Researcher: An arginine juts from a short helix in the middle of this site, with hydrophobic side chains and more arginines around it. The target is a bacterial glutaredoxin family protein, and the binder is an antibody Fv.

Target sequence: MPDAVIVYSQEGCPPCGAVKEYLTRRGVPFVVKDIGRDVSARNEFLRKGFRGTPVVLVGDEAIVGFDRARIDRALLRQPRGEQAKTPVDIVW

Starting binder: VH: QVQLQQSAAELARPGASVKMSCKASGYTFTDNNFHWVKQRPGQGLEWIGYIFPDLGIIEYNQNFKDKTTLTADKSSSTAYMQLNSLTSEDSAVYYCARDKGEITAAYWGQGTLVTVSA VL: DIVLTQSPASLAVSLGQRATISCRASESLNSGSDKYLNWFQQTPGQPPKLLIYGASKLQSGVPARFSGSGSGTDFSLNIHPMEEDDTAMYFCQQSKIMPLTFGGGTKLEIK

In silico complex, binder last:
Amino acid sequence: MPDAVIVYSQEGCPPCGAVKEYLTRRGVPFVVKDIGRDVSARNEFLRKGFRGTPVVLVGDEAIVGFDRARIDRALLRQPRGEQAKTPVDIVW
Amino acid sequence: QVQLQQSAAELARPGASVKMSCKASGYTFTDNNFHWVKQRPGQGLEWIGYIFPDLGIIEYNQNFKDKTTLTADKSSSTAYMQLNSLTSEDSAVYYCARDKGEITAAYWGQGTLVTVSA
Amino acid sequence: DIVLTQSPASLAVSLGQRATISCRASESLNSGSDKYLNWFQQTPGQPPKLLIYGASKLQSGVPARFSGSGSGTDFSLNIHPMEEDDTAMYFCQQSKIMPLTFGGGTKLEIK
């Protein structure tokens, strides 16, 4: 199953807003985790070793800041579940 | 072992400001955040806000947003709270507290008594 | 803001008997398998002291006669057997989302 895109965010963070707007325009579903107000989100963020917002989590890839190229590349690599067994995929 | 030492009691007049401190000692591997809590005599506990400088976070209870200013000095492990435009409603004990892992406000200072009298 | 309602406001319990204090939250304190409800004890002239965290986890150095239970919006602190040192105010606190909030307190004393 594809994991939801997670955006770790906080108040007073202009690039956090830019990330959310970009993902919205792309039609990418995402979950916002507010690390200032939500204690479980803060603890999760710190446990993962993150130290500043935004962080865009796409599967296992963490993208620090608004890095459009990395976000786009990570979205293309998300598993779809439908290509696992075809020999054509292996030709690459 | 974490210890929180708060500054001495304050006696102030209405309209004045006071600034109190909370110094953490005994190192730990966790956070540099400080919570502030108000307790009026014979009343319950009211969360004022917290500051977490490593993450650039300052969060206020909206009831205290215009009353208080939170600051911190990471090099001395000291947090500060300033109370402005004092009234008799501000007469209380003010505690600082720190998190312990997932537990918020787990360690508490001894409190700073503020008395506002005309 | 999450409102915590404690009951009773005061309670008198005989030595050796069971004391039960309730805390009801205005919304669920669960997040995943975690429960964001803590219990504190406060004696006069002292700061609050943590007893129970995560609804049911006993803080180090706290006697085993203290226990916590509950989930969602309904939580309880249980003290059994009641001892003289347990005379204090007891507060629940939610730590799920800022602003942190406390229950109104329960005064517990020996009958």

How does the binder sit on it?

Modeller: The structures and effects here all come from computation, with no assay behind any of them. Numbering is sequential along each chain; binder residues carry VH or VL, and unprefixed residues are the target's.

The arginine is R42, on the helical stretch from V39 to R47. CDR-H3 reaches R42 and V39, while CDR-H2 covers I35, G36, R42, L46, R51 and Q10. CDR-L3 runs along R37 to V39, and CDR-L1 meets V39 and S40. Each variant is compared with the reference, the best design so far.

Researcher: VH N33, in CDR-H1, only grazes R42. Should VH N33A be considered a gain-of-binding variant?

Modeller: No, it is predicted to lose a great deal of binding, and the Fv has no reliable placement. So faint a contact does not explain that. The starting design remains the reference.

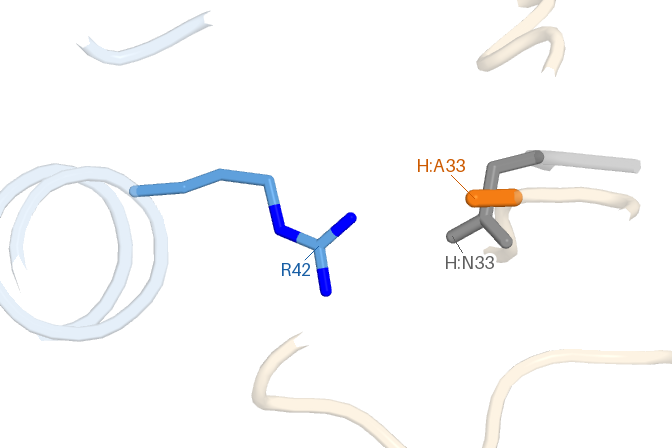
VH N33A near R42, with the variant laid onto the earlier pose; close-ups show the old side chain in gray, the new in orange and target residues in blue. The close-ups each come from a single predicted structure, whose polar contacts are dashed; some don't hold up in repeat predictions, and the text doesn't count them.

Researcher: VH D99, in CDR-H3, forms a salt bridge with R42. Does VH D99I strengthen the binder's hold?

Modeller: No, predicted binding gets weaker. The isoleucine finds no lasting contact. VH Y50 and VH L55 pick up interactions with R42, but these apparently cannot replace a negative charge beside the arginine.

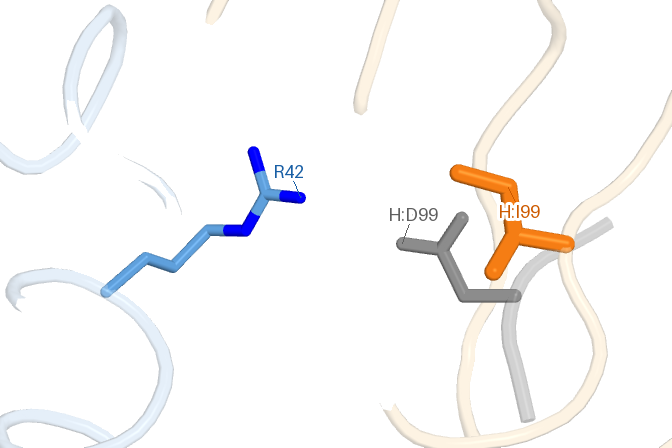
VH D99I beside R42.

Researcher: VH E59, in CDR-H2, rests against G36 and lies close to the target's D34. In which direction does VH E59I push binding?

Modeller: Upward, in the prediction. The isoleucine lies against R37, although VH L55 loses touch with L46. The likely benefit is that two acids no longer repel each other, and a nonpolar side chain can use the arginine's hydrocarbon stem. This becomes the reference.

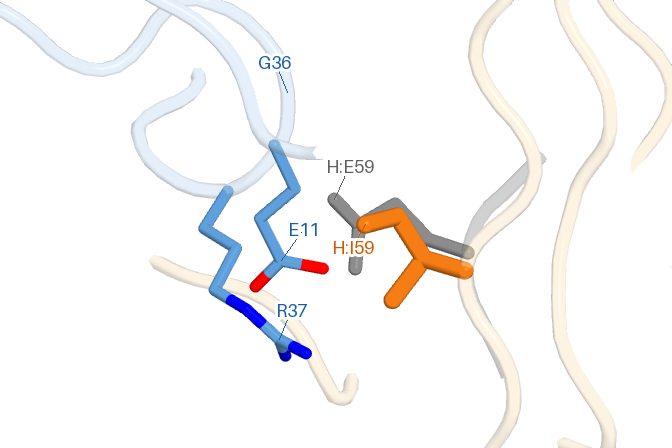
VH E59I with E11, G36 and R37.

Researcher: VL I97, in CDR-L3, now leans on D38. Would you estimate that VL I97T improves, impairs or maintains binding?

Modeller: It likely impairs it severely, and the modelled pose becomes uncertain. Threonine keeps the branched shape but is smaller and polar, so it may cover this target loop less well.

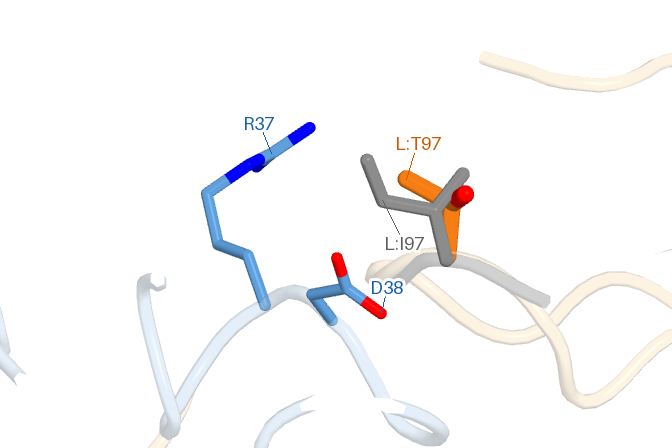
VL I97T near R37 and D38.

Researcher: VH Y50, in CDR-H2, brushes R42 in this reference, and VH D99 has its salt bridge there. What would you anticipate from VH Y50D + VH D99S?

Modeller: Essentially no change in predicted binding. VH S99 has no steady partner, but VH D50 takes over the salt bridge, and VH L55 regains L46. This suggests that R42 can accept its countercharge from either loop. With no gain, the reference stays.

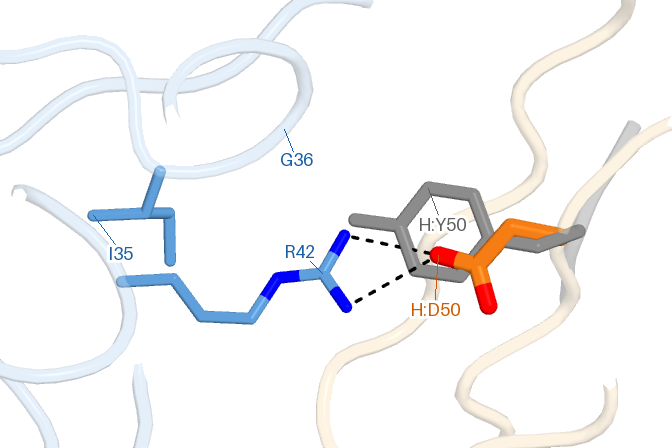
VH Y50D with I35, G36 and R42.

Researcher: Back to VL I97 and its contact with D38. Does VL I97Y count as a gain-of-binding variant?

Modeller: No, the predicted loss is large, with no trustworthy pose. Both a smaller and a larger side chain fare badly here, each bringing a hydroxyl, so the spot may favor isoleucine's size, its nonpolar character, or both.

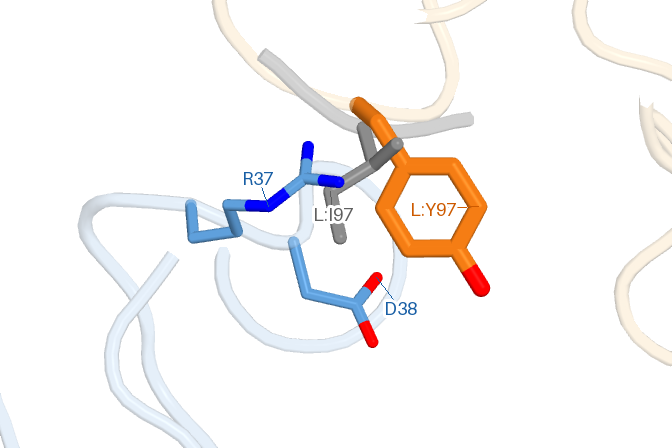
VL I97Y near R37 and D38.

Researcher: In CDR-H2, VH F52 lies against R42 and VH I59 against R37. Does VH F52H + VH I59E tighten the hold?

Modeller: No, computed binding gets much weaker. The histidine hardly reaches R42, and the glutamate is back on G36, near the target's D34. New contacts elsewhere, including a salt bridge from VH D31 to R42, do not compensate. Restored repulsion and poorer cover of R42 probably both contribute.

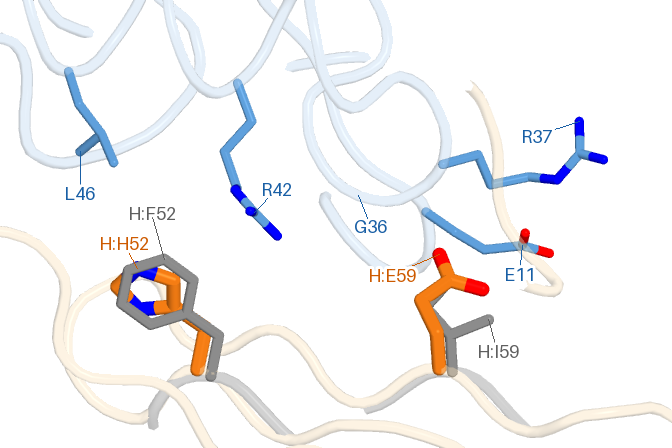
VH I59E and VH F52H with E11, G36, R37, R42 and L46.

Researcher: VH I59 touches R37, and VL S31, in CDR-L1, hydrogen-bonds to S40. Which way does VH I59T + VL S31A move binding?

Modeller: Sharply downward, as modelled, and the binder's position is no longer dependable. Threonine offers less nonpolar surface and alanine has no hydroxyl to bond with, but neither mutation can be blamed alone.

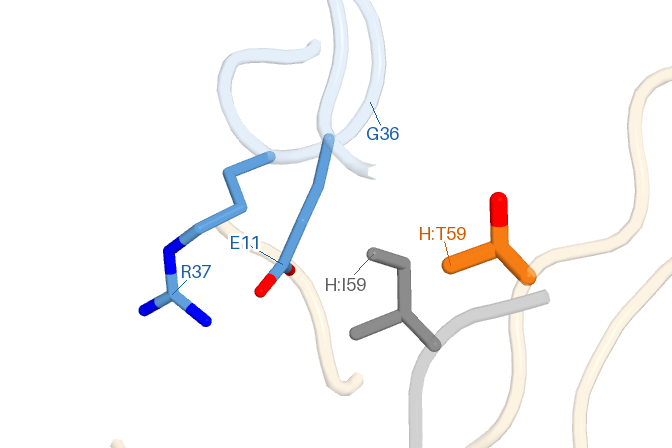
VH I59T with E11, G36 and R37.

Researcher: VH D99 still pairs with R42. Is VH D99L likely to improve, impair or maintain binding?

Modeller: The prediction is a heavy impairment, without a convincing pose. As with isoleucine, the acid goes and nothing is supplied in its place. The variant that tolerated losing it also carried VH Y50D, which supports the idea that R42 wants an acidic partner.

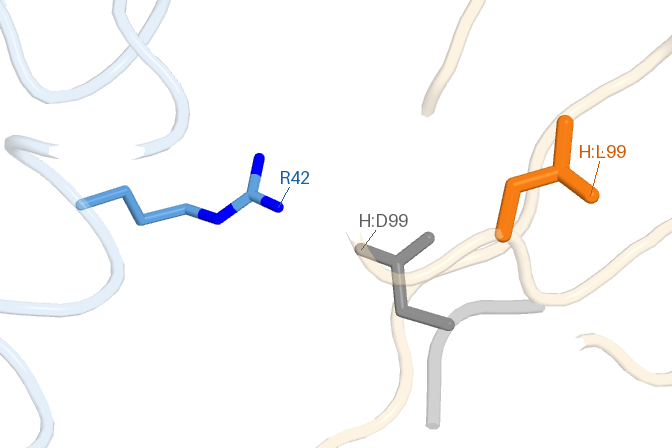
VH D99L beside R42.

Researcher: VH F52 has its ring against R42. What outcome would you expect from VH F52L?

Modeller: A steep predicted decline, with the docking left in doubt. Leucine is hydrophobic too, so that property seems insufficient. A broad aromatic face suits an arginine, which could also explain why the smaller histidine made so little contact.

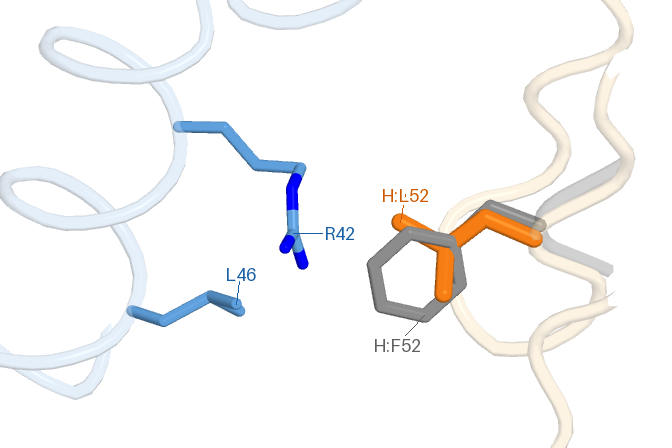
VH F52L with R42 and L46.

Researcher: VH D54, in CDR-H2, makes only glancing contact with R51. Is VH D54G a gain-of-binding variant?

Modeller: No, it is expected to lose much of its binding, and no clear pose emerges. The direct contact is too slight to account for this. Glycine may loosen the loop, or the acid may help at a distance on this arginine-rich surface.

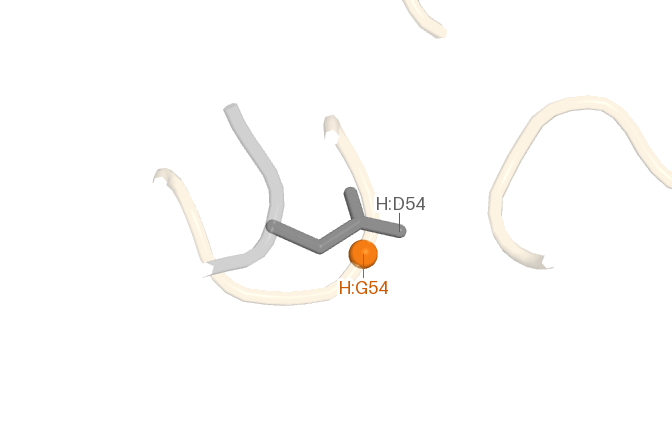
VH D54G, with no target residue close enough to draw.

Researcher: Next door, VH L55 rests on R51, and its backbone hydrogen-bonds to Q10. Does VH L55D strengthen the grip?

Modeller: No, predicted binding is far weaker and the placement is unreliable. An acid near R51 sounds attractive, but this position also borders the hydrophobic L46, where burying a charge is probably costly.

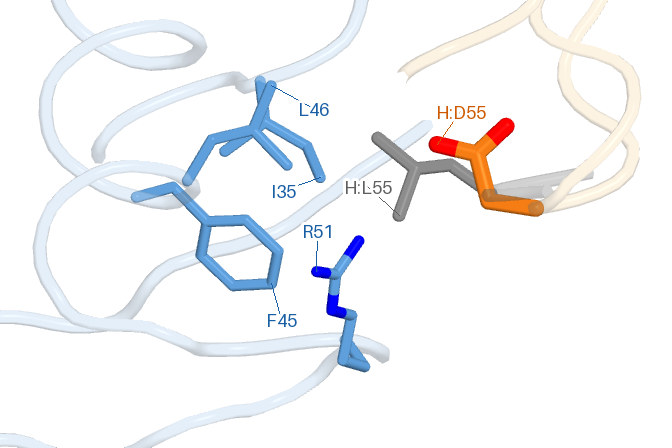
VH L55D with I35, F45, L46 and R51, the variant laid onto the earlier pose.

Researcher: VL Y36, in CDR-L1, covers V39 and S40. In which direction does VL Y36N push binding?

Modeller: Upward, by the prediction. The asparagine only skims S40. VL D34 now hydrogen-bonds to S40 in place of VL S31, and VL M98 gains a backbone hydrogen bond to R37. Removing the ring may let the VL loops settle more comfortably. This is the new reference, carrying VH E59I + VL Y36N.

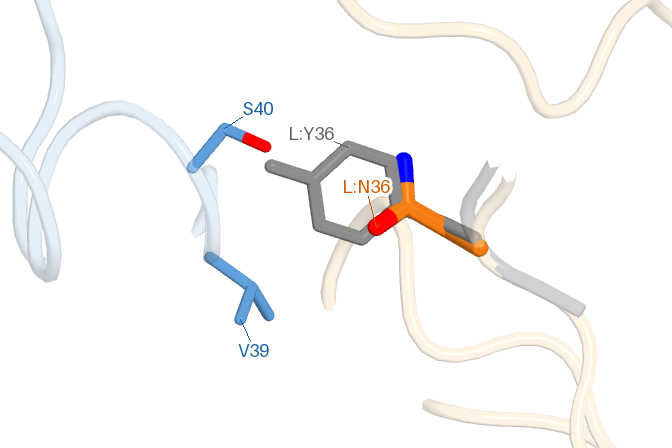
VL Y36N with V39 and S40.

Researcher: VL L100, in CDR-L3, is at the very edge of contact with V39. What is your estimate for VL L100P?

Modeller: It likely impairs binding greatly; the model cannot place the Fv with confidence. Proline restricts the backbone and removes an amide hydrogen, so it may distort a loop that binds largely through its main chain.

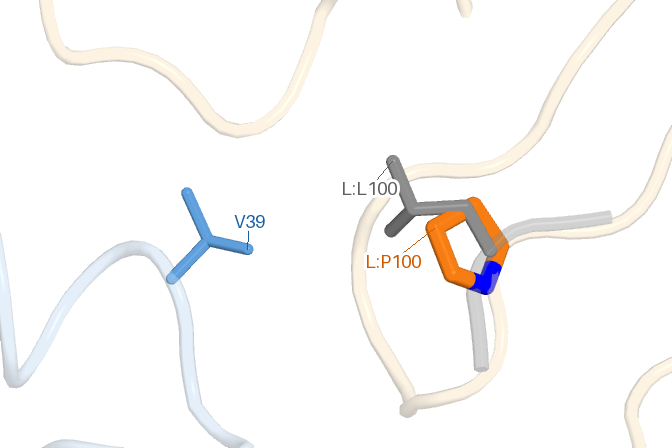
VL L100P near V39, with the variant laid onto the earlier pose.

Researcher: VH L55 now touches both R42 and R51, and keeps its backbone bond to Q10. What would you anticipate from VH L55G?

Modeller: A large decline in computed binding. Glycine retains only a trace of contact with R51, and the pose shifts. VH D54 gains a salt bridge to R51, and VH I57 moves from G36 to F45 and R51, while VH F52 leaves R42 and VH I59 leaves R37. Together with the aspartate result, this suggests that leucine's nonpolar bulk anchors CDR-H2.

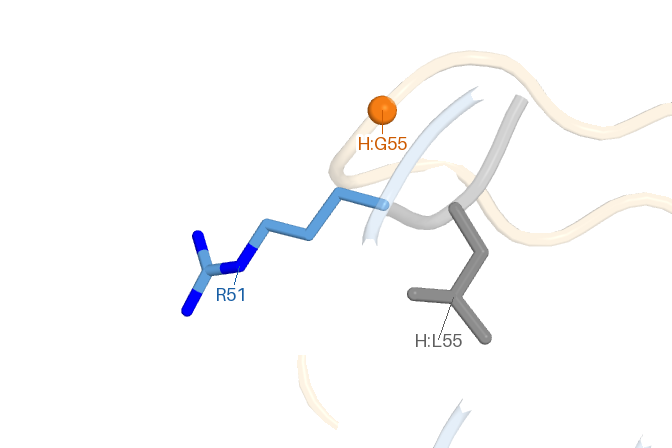
VH L55G near R51, with the old binder laid onto the new pose.

Researcher: VL K96, in CDR-L3, shares a main-chain hydrogen bond with V39. Should VL K96Y be considered a gain of binding?

Modeller: No, the model predicts a major loss. That bond survives and VL M98 gains contact with V39, but VL I97 comes off R37, and VH Y50 and VH L55 come off R42. The ring may nudge the interface out of register, or the lysine's charge may have helped near D38.

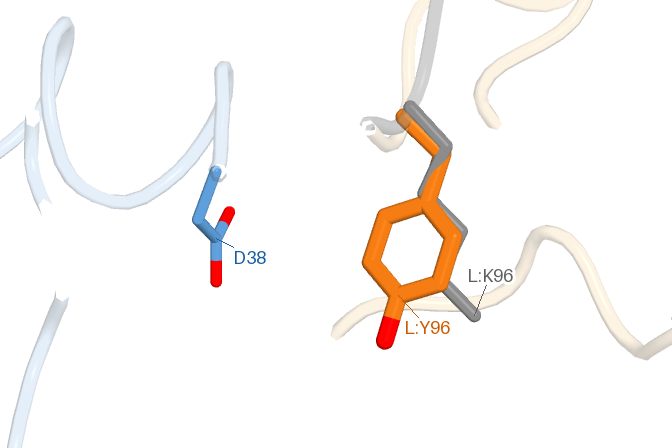
VL K96Y near D38.

Researcher: VH N33 has no steady target contact in this reference, and VL S95, in CDR-L3, just brushes V39. Does VH N33A + VL S95R strengthen the hold?

Modeller: Yes, it is predicted to strengthen binding. The alanine grazes R42, and the new arginine lightly touches V39 and N43. VH D99 recovers its salt bridge with R42, which had lapsed, and VH Y50 trades lying against R42 for a hydrogen bond to the G36 backbone. The benefit therefore looks indirect.

VH N33A alone was very damaging in the starting design, but the background has changed and VL S95R never appears alone, so the credit stays with the pair. Both go into the reference.

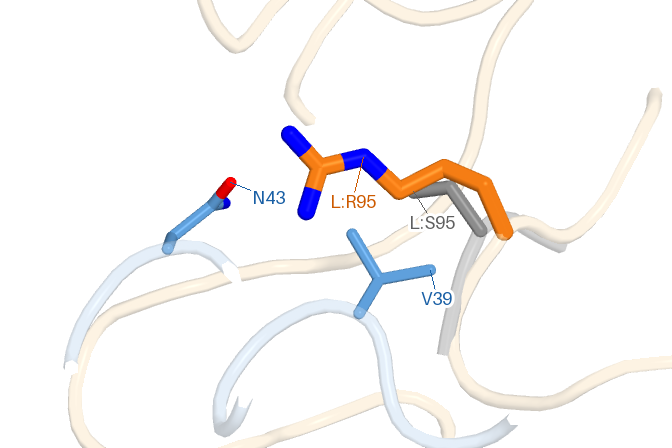
VL S95R with V39 and N43.

Researcher: VL N36 has only faint contact with S40. Which way does VL N36Y push binding in this background?

Modeller: Downward, according to the model. The tyrosine covers V39 and S40 again, and VL D34 swaps its hydrogen bond to S40 for a salt bridge with R47. Asparagine is thus favored in both backgrounds, possibly because it leaves VL D34 room to reach S40.

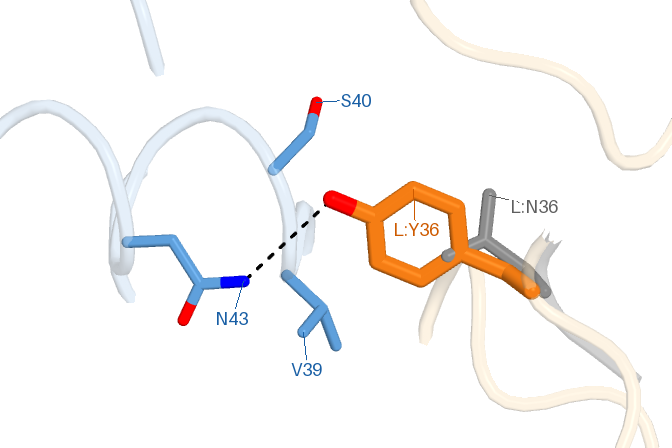
VL N36Y with V39, S40 and N43.

Researcher: Which design comes out best overall?

Modeller: The one carrying VH N33A + VH E59I + VL Y36N + VL S95R. Its predicted binding is far better than the start's, and its interface is modelled with confidence.

Final binder: VH: QVQLQQSAAELARPGASVKMSCKASGYTFTDNAFHWVKQRPGQGLEWIGYIFPDLGIIIYNQNFKDKTTLTADKSSSTAYMQLNSLTSEDSAVYYCARDKGEITAAYWGQGTLVTVSA VL: DIVLTQSPASLAVSLGQRATISCRASESLNSGSDKNLNWFQQTPGQPPKLLIYGASKLQSGVPARFSGSGSGTDFSLNIHPMEEDDTAMYFCQQRKIMPLTFGGGTKLEIK

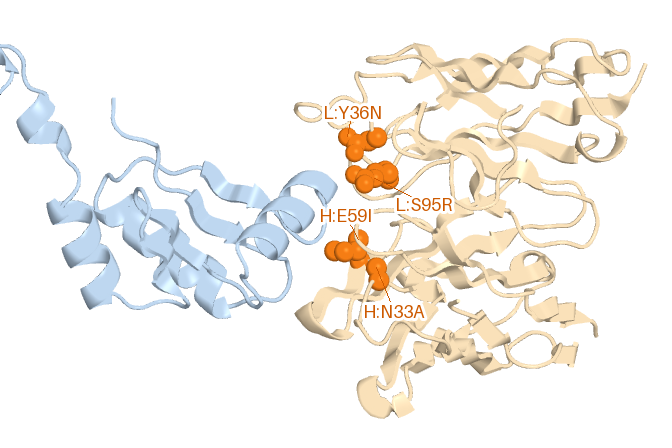
The final complex, with the target in pale blue, the binder in pale orange and the side chains that differ from the start as orange spheres.

Researcher: What does this target want from a binder?

Modeller: The predictions favor surrounding R42 with an acid, a broad aromatic ring and nonpolar bulk, supplied here by VH D99, VH F52 and VH L55. That leucine also covers L46 and R51. Along I35 to R37 they favor aliphatic side chains, as in the isoleucines at VH 57, VH 59 and VL 97.

S40 suits small polar partners, VL S31 and VL D34, with asparagine preferred to tyrosine at VL 36. In the final model, VH E102 also pairs with R47, though no variant probes it. Backbone hydrogen bonds tie CDR-H2 to Q10 and CDR-L3 to R37 and V39.

The predictions disfavor an acid near the target's D34, removing R42's countercharge without a replacement, an acid or glycine at VH 55, and tyrosine at VL 96 or VL 97. They also warn against glycine at VH 54 and proline at VL 100, positions that scarcely touch the target but may help shape the loops that do.